# Changes to a minibinder against a type VI secretion-associated protein

The target is a type VI secretion-associated protein from Pseudomonadota, or possibly one domain of it.

Target sequence: MVVPMPGQALTPPSAFAFGKLPTHGDFVARGLSGQDRDAWDAWASTGLEEARMALGEAFETRHDAAPPVRFSFGPGLFGDGWRTGAFAPSVDSTGRRFIILLGARTGHAPTTETIDLLASAAEGEIYRTFEAAADIDAMVVSAQSIFQTLGSESDSEADGRFWAPDSPLDITASQPPADLIIRVLTT

Its site combined hydrophobic side chains, including Ile126, Tyr127 and Phe130 on a helix, Val91 on a strand, and Pro22 and Pro68 in loops, with the acidic Asp64, Glu123 and Asp166.

Starting binder, 69 residues: RESPAEEYAEELEELLEQLDRSASSSSESEAAQRSRRFAKAFLRLMIAVLEEYLASEGGDRRRRRRRRR

Here is the predicted structure of the unmutated complex.
């Protein structure tokens, strides 16, 4: 058995983002292949459309006040490697509702401690982006700088997880559940 | 007059007021505090964007535009 070499093919965390920000008039994406962006778009668009149908007139109020949600999950429909980050309700500059997501891609699952730090940092950077009225590039540059400080130790036994801290929302799943957005907006 | 943008801005202001009223509750959890702070930051930015749009639609006769350089 060849022991994996420290530093061999290590890839530092790489920031990615997708969705809408109030400072932009259309969808934004950074750090994602076209295929991976399309997977995020399909998941979020379907989830929001289903939530809109379920909530009717209540959709806008529930969307706008929904909590941010953190995520950590492995390879699958959203690409190779591991993704750790957060998403939050948002809009574009014309008032069209969607989400904004921000995360770090790593080659392997980080430790539980690093997952918590990366997800918390991603949530915080989305918040500061809203506070500062910053654009997508400012958000991603800031996030990349922070993610690089948080280490890349791996845990091959990690499970996928979707949660909001200090709340009953805490789901173990290998990929984003199709009904996650509905569950967040209806709870 | 009731343009869609004016109605939306009013709805957002009402939501922001509701969030401020609920924040006076003394038993708010940390999760609820986080959600409320997030929502307020997001809603204030949306209102600012809509207000800029509405001001330009109101026929601002004060042409303060200068060359962007």
């Amino acid at each position: 058995m060849v022991v994996p070499m420290p530093g061999q093919a290590l890839t530092p965390p790489s920031a990615f983002a997708f969705g809408k920000l109030p400072t932009h008039g259309d969808f934004v994406a950074r750090g994602l292949s076209g295929q991976d962006r399309d997977a995020w778009d399909a998941w979020a668009s379907t989830g929001l459309e289903e939530a809109r149908m379920a909530l009717g007139e209540a959709f806008e109020t529930r969307h706008d006040a929904a909590p941010p949600v953190r995520f950590s999950f492995g390879p699958g429909l959203f690409g190779d490697g591991w993704r750790t980050g957060a998403f939050a309700p948002s809009v574009d500059s014309t008032g069209r509702r969607f989400i904004i997501l921000l995360g770090a891609r790593t080659g392997h699952a980080p430790t539980t401690e690093t997952i918590d730090l990366l997800a918390s940092a991603a949530e915080g950077e989305i918040y500061r982006t809203f506070e500062a009225a910053a654009d997508i590039d400012a958000m991603v540059v800031s996030a990349q700088s922070i993610f690089q400080t948080l280490g890349s130790e791996s845990d091959s036994e990690a499970d996928g997880r979707f949660w909001a801290p200090d709340s009953p929302l805490d789901i173990t799943a290998s990929q984003p559940p199709a009904d996650l957005i509905i569950r967040v907006l209806t709870t | 007059r009731e343009s869609p943008a004016e109605e939306y801005a009013e709805e957002l202001e009402e939501l922001l007021e509701q969030l401020d009223r609920s924040a006076s509750s003394s038993s708010e959890s940390e999760a609820a505090q986080r959600s409320r702070r997030f929502a307020k930051a997001f809603l204030r930015l949306m209102i600012a964007v809509l207000e800029e749009y509405l001001a330009s639609e109101g026929g601002d006769r004060r042409r303060r535009r200068r060359r962007r350089r």

The binder lay against this site mainly through its second helix, while Tyr8 on its first helix hydrogen-bonded to the target's Arg97. All structures and binding effects described here were computed, not measured.

## p.Phe38Ser

Given p.Phe38Ser, the binder was predicted to bind far worse. Phe38, on its second helix, had nestled among the target's Pro68, Ala88, Glu123, Ile126, Tyr127 and Phe130. The mutant could not be placed reliably, probably because a small, polar serine left this largely hydrophobic pocket empty.

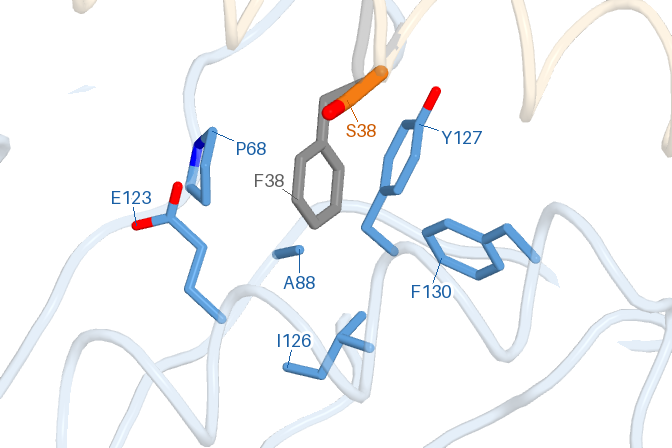
Close-up of p.Phe38Ser laid onto the earlier design's pose, with the old side chain gray, the new one orange, and target residues including Ile126, Tyr127 and Phe130 blue. Only one of the repeated predictions is pictured each time, with dashes for its possible hydrogen bonds; the description keeps to bonds found in a majority of the models.

## p.Ala31Lys

The change p.Ala31Lys made predicted binding worse. Ala31, early in the second helix, had rested against the target's loop residues Asp166 and Ser167. Lysine might seem a natural partner for that aspartate, but the mutant had no dependable pose to show such a pairing.

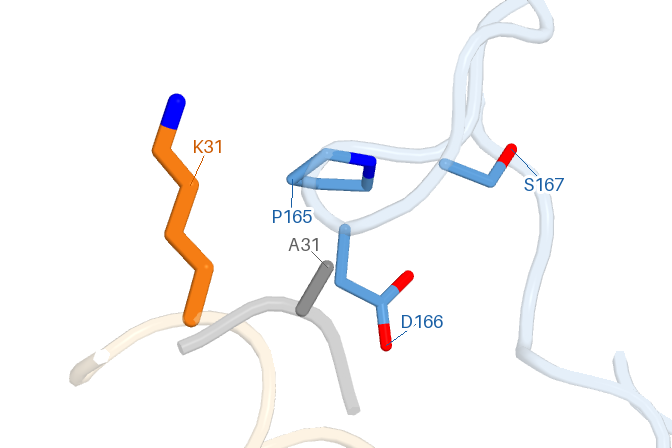
Close-up of p.Ala31Lys with the target's Pro165, Asp166 and Ser167.

## p.Ala31Leu

For the binder carrying p.Ala31Leu, modelled association was less favorable than for the best design so far. Leucine offered a larger, uncharged group to the same loop, and the pose again became uncertain. The contacts did not reveal why.

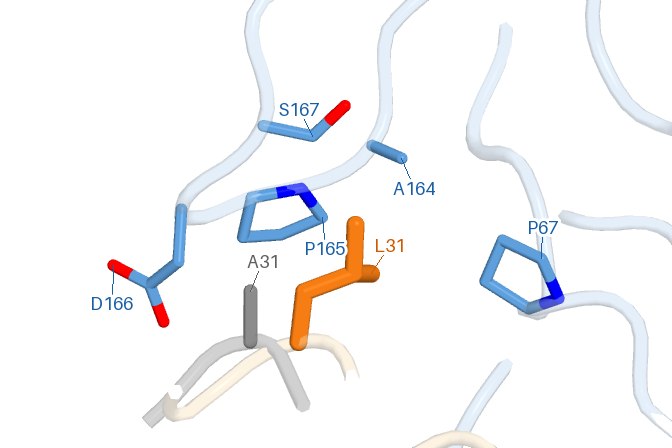
Close-up of p.Ala31Leu with the target's Pro67 and Ala164 through Ser167.

## p.Leu15Phe + p.Ala39Leu

Once p.Leu15Phe + p.Ala39Leu was in the sequence, expected affinity was lower. Leu15, on the first helix, had only grazed the target's Thr61 and Asp64, and Ala39, on the second, had just reached the target's Ala65. Both side chains grew and no reliable pose emerged, but this mutant alone could not separate their effects.

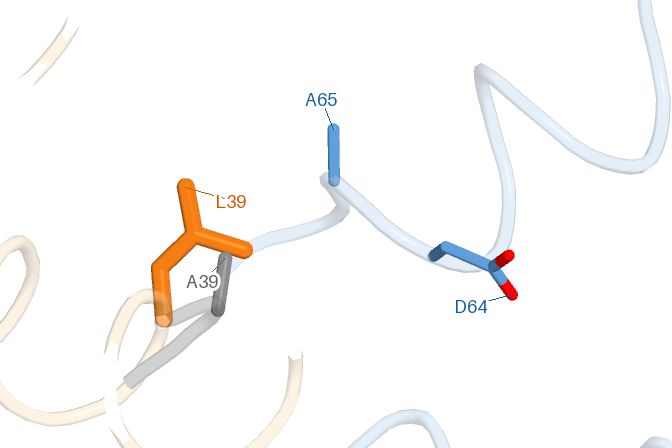
Close-up of p.Ala39Leu with the target's Asp64 and Ala65.

## p.Ala31Val

When p.Ala31Val was introduced, predicted binding was essentially unchanged. Valine kept the contact with the target's Ser167 but not Asp166, and the binder's Tyr8 lost its hydrogen bond to the target's Arg97. Neither loss appeared costly, and the starting sequence remained the best design so far.

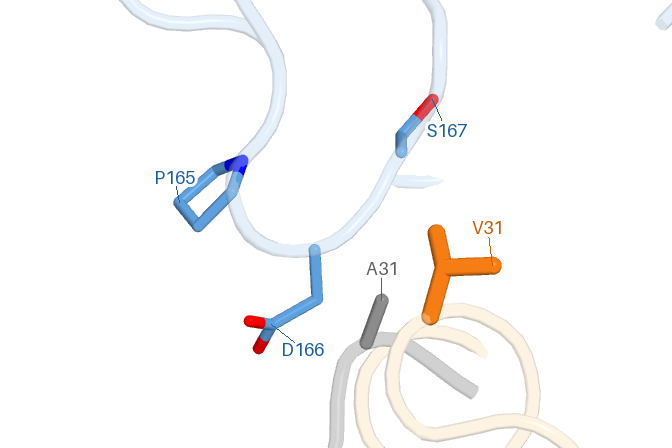
Close-up of p.Ala31Val with the target's Pro165, Asp166 and Ser167.

## p.Ala39Leu

Per the model, p.Ala39Leu alone probably lowered affinity. The slight contact with the target's Ala65 gave way to an uncertain pose, perhaps because there was little room for leucine. This change could therefore have accounted for the earlier double mutant's decline, leaving the effect of Phe15 unknown.

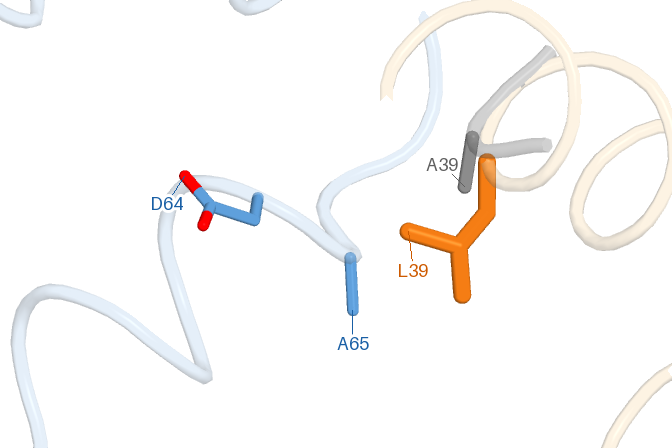
Close-up of p.Ala39Leu with the target's Asp64 and Ala65.

## p.Phe42Trp + p.Val49Ile

Given p.Phe42Trp + p.Val49Ile, the binder was predicted to bind about as before. Both positions lay on the second helix. Trp42 kept phenylalanine's contacts with the target's Asp64, Val91 and Phe130 but lost Pro89 and Ser90, while Ile49 kept the target's Pro22 and lost Ser93.

Elsewhere, the binder's Arg34 gained the target's Pro68, its Met46 gained Thr94 and Gly95, and its Tyr8 left Arg97. The extra bulk seemed to rearrange the interface without net benefit.

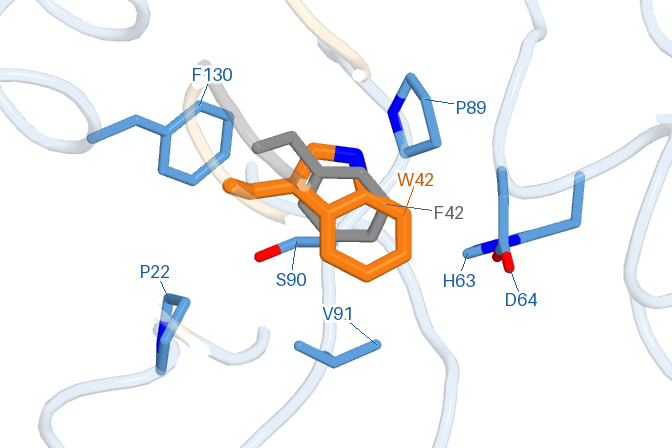
Close-up of p.Phe42Trp with target residues including Asp64, Val91 and Phe130.

## p.Met46Leu

The change p.Met46Leu left predicted binding about the same. Like methionine at this second-helix position, leucine touched the target's Val91, and it also reached Asp64. The binder's Tyr8 gained the target's Glu60, its Glu30 moved away from the like-charged Asp166, and its Arg34 no longer lay against Pro165. These shifts brought no net advantage.

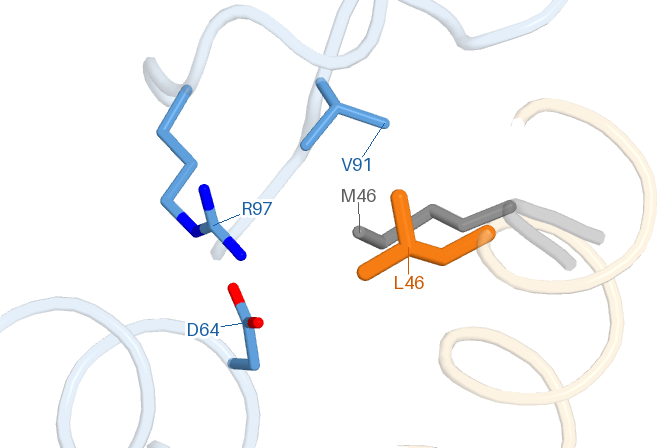
Close-up of p.Met46Leu with the target's Asp64, Val91 and Arg97.

## p.Met46Gln

For the binder carrying p.Met46Gln, modelled association was more favorable, and this mutant became the best design so far. Glutamine touched the target's Val91 just as methionine had, so the contacts did not explain the gain. Its amide may have suited the neighborhood of the target's Asp64 and Arg97 better than a nonpolar methionine or leucine.

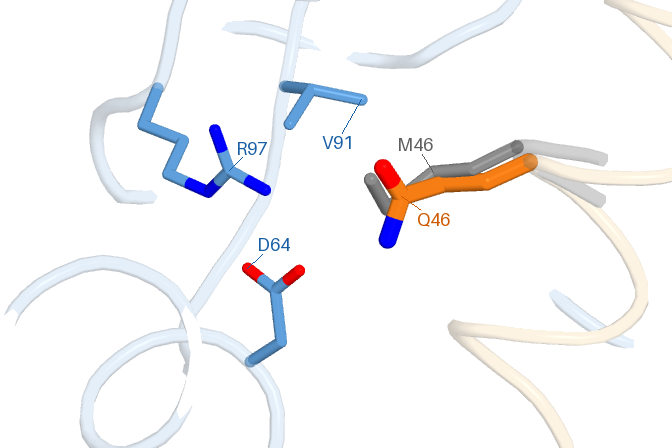
Close-up of p.Met46Gln with the target's Asp64, Val91 and Arg97.

## p.Tyr8Leu + p.Ser35Asn

Once p.Tyr8Leu + p.Ser35Asn was added to the Gln46 design, expected affinity was about the same. Leu8 lost tyrosine's hydrogen bond to the target's Arg97 and found no lasting partner. Asn35, on the second helix, touched the target's Pro67 as serine had. The binder's Gln46 gained a hydrogen bond to the target's Asp64, which may have offset the loss. Neither change was kept.

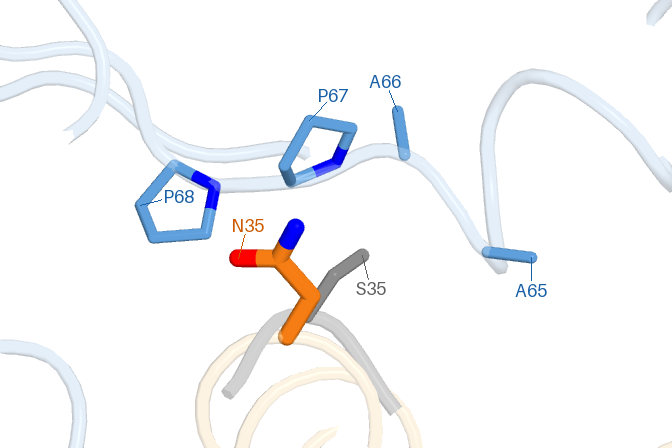
Close-up of p.Ser35Asn with the target's Ala65, Ala66, Pro67 and Pro68.

## p.Leu12Phe + p.Glu30Asp

When p.Leu12Phe + p.Glu30Asp was introduced, predicted binding was greatly weakened. Leu12, on the first helix, had brushed the target's Asp64, and Glu30, on the second, had lain against the like-charged Asp166. The mutant had no trustworthy pose. Phenylalanine may have crowded its neighbors, and aspartate kept the negative charge while being less suited to a helix, but neither could be singled out.

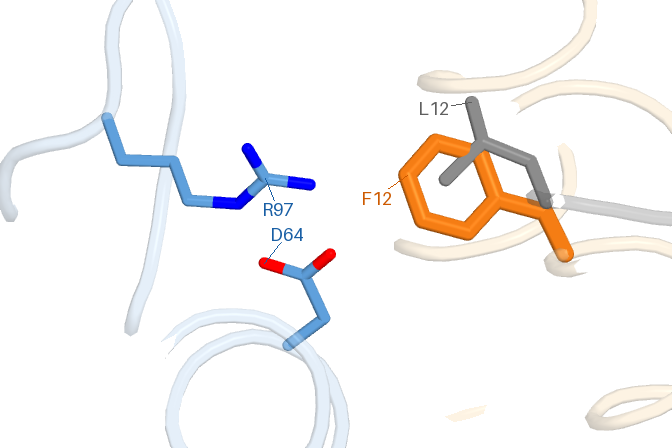
Close-up of p.Leu12Phe with the target's Asp64 and Arg97.

## p.Glu30Asn + p.Arg34Tyr

Per the model, p.Glu30Asn + p.Arg34Tyr probably lowered affinity sharply. Arg34, on the second helix, had formed a salt bridge with the target's Glu123 and touched Pro165, despite the nearby positive Arg70. Asparagine removed the like-charge pairing with the target's Asp166, yet the mutant could not be positioned with confidence. Losing the salt bridge was a plausible cause, although both mutants that replaced Glu30 fared badly, so that position may also have mattered.

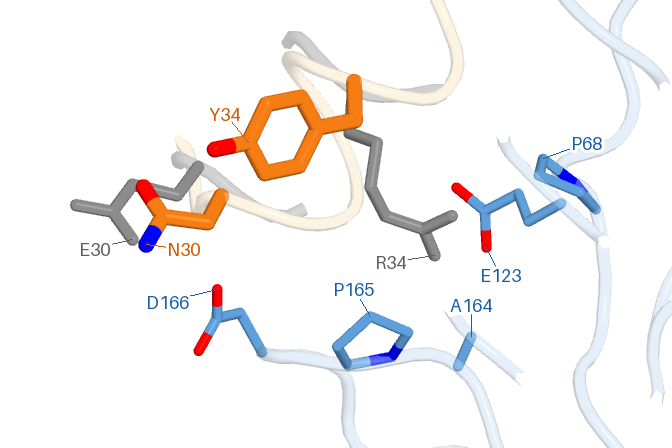
Close-up of p.Glu30Asn + p.Arg34Tyr laid onto the earlier design's pose, with target residues including Glu123, Pro165 and Asp166.

## p.Ala31Tyr

Given p.Ala31Tyr, the binder was predicted to bind about as well as the best design so far. Tyrosine retained the target's Asp166 and Ser167 and also reached Pro67 and Ala164, with no evident benefit. Since valine and tyrosine were tolerated here while lysine and leucine were not, size alone did not explain this position.

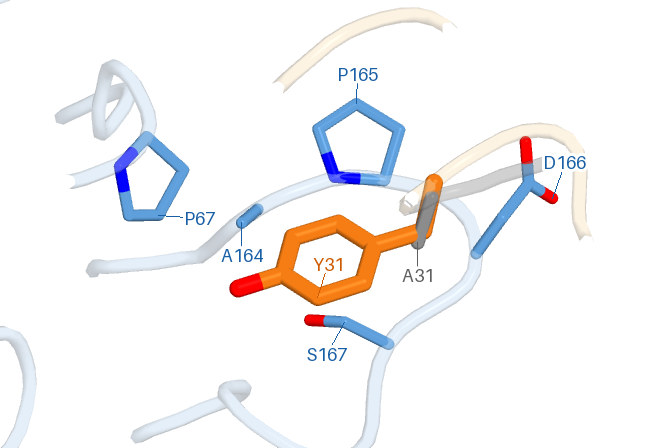
Close-up of p.Ala31Tyr with the target's Pro67 and Ala164 through Ser167.

## p.Phe42Leu + p.Ala48Lys

The pair p.Phe42Leu + p.Ala48Lys improved predicted binding and joined Gln46 in the best design so far. Leu42 kept the target's Ser90 and Phe130, gained Pro22, and gave up His63, Asp64, Pro89 and Val91. Further along the second helix, Lys48 reached the target's Ala133, where alanine had made no persistent contact.

The binder's Ala41 also gained the target's Phe130 and its Arg34 gained Pro68, while its Tyr8 lost the hydrogen bond to Arg97. A smaller hydrophobic residue may have let the helix settle better while lysine extended the interface, but neither change was tested alone.

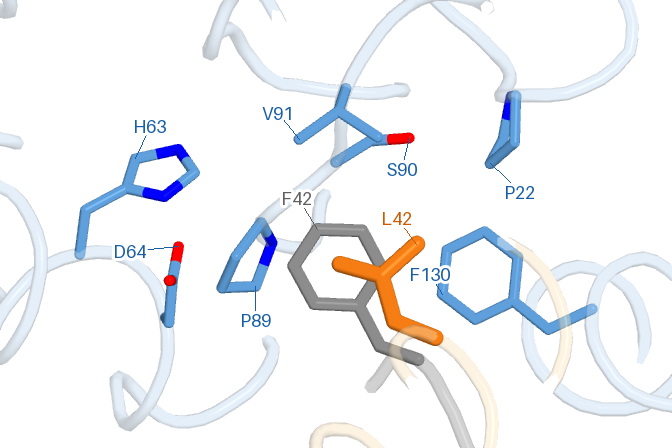
Close-up of p.Phe42Leu with target residues including Pro22, Ser90 and Phe130.

## p.Leu42Asp

For the binder carrying p.Leu42Asp, modelled association was far less favorable. Leucine had sat against the target's Pro22, Ser90 and Phe130, whereas the mutant had no reliable pose. Burying a carboxylate there, near the target's Asp64, was probably costly, consistent with the position having accommodated phenylalanine, tryptophan and leucine.

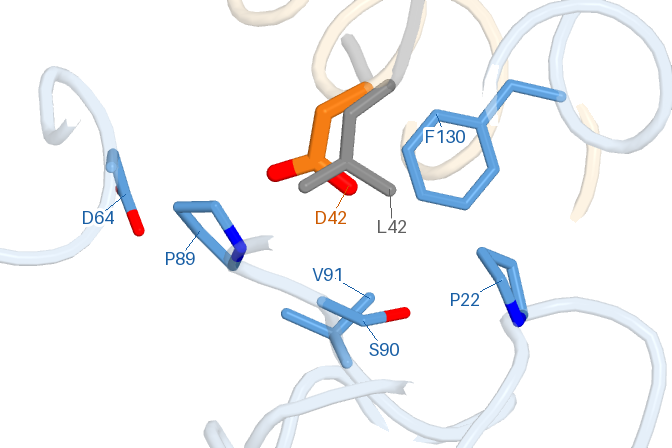
Close-up of p.Leu42Asp laid onto the earlier design's pose, with target residues including Pro22, Asp64 and Phe130.

## p.Leu45Ser

Once p.Leu45Ser was in the sequence, expected affinity was essentially unchanged. At this second-helix position, serine kept leucine's contacts with the target's Pro22 and Phe130, lost Ala133, and hydrogen-bonded to the Phe130 backbone. The binder's Gln46 gained the target's Pro22 and its Val49 gained Thr23. These additions may have compensated for the lost hydrophobic bulk, but the change was not kept.

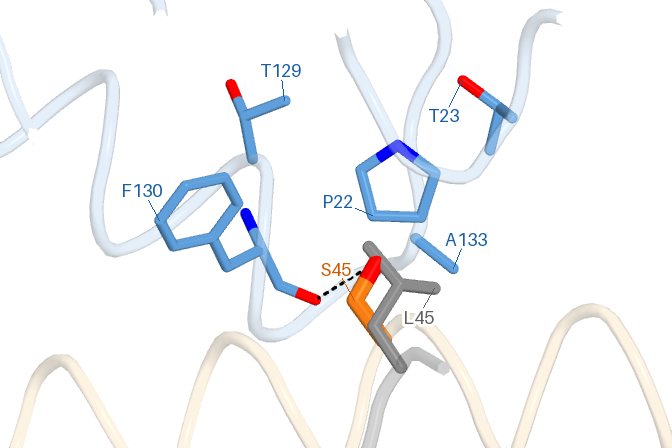
Close-up of p.Leu45Ser with target residues including Pro22, Phe130 and Ala133.

## The resulting design and what the target wants

The best design overall carried p.Phe42Leu + p.Met46Gln + p.Ala48Lys. It was predicted to bind far better than the start, with a confidently modelled interface.

Final sequence: RESPAEEYAEELEELLEQLDRSASSSSESEAAQRSRRFAKALLRLQIKVLEEYLASEGGDRRRRRRRRR

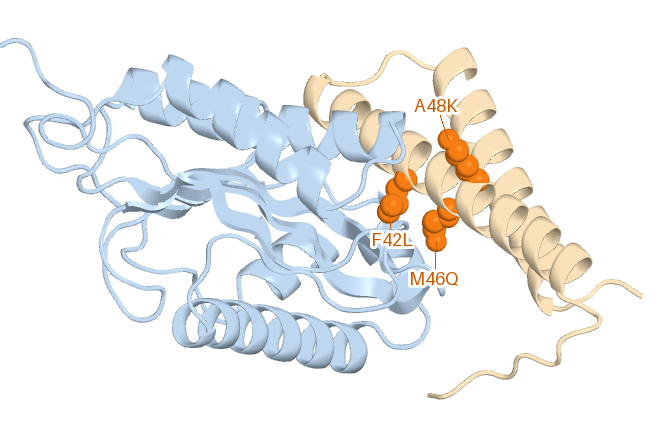
The whole final complex, with the target pale blue, the binder pale orange, and side chains differing from the start as orange spheres.

The predictions favored an interface carried by the binder's second helix, with a large hydrophobic side chain such as Phe38 beside the target's Ile126, Tyr127 and Phe130, and a nonpolar residue at binder position 42. Leucine there did best in combination with Lys48, which reached the target's Ala133. Glutamine was preferred at binder position 46, beside the target's Val91. The binder's Arg34 formed salt bridges with the target's Glu123 and Asp166 in the final model and appeared worth keeping, although it was never changed alone.

The predictions disfavored serine at binder position 38, aspartate at 42, leucine at 39, and lysine or leucine at 31, as well as both double changes involving Glu30. Position 45 tolerated a small polar residue, and the hydrogen bond from Tyr8 appeared dispensable. Additional contacts did not by themselves improve predicted binding.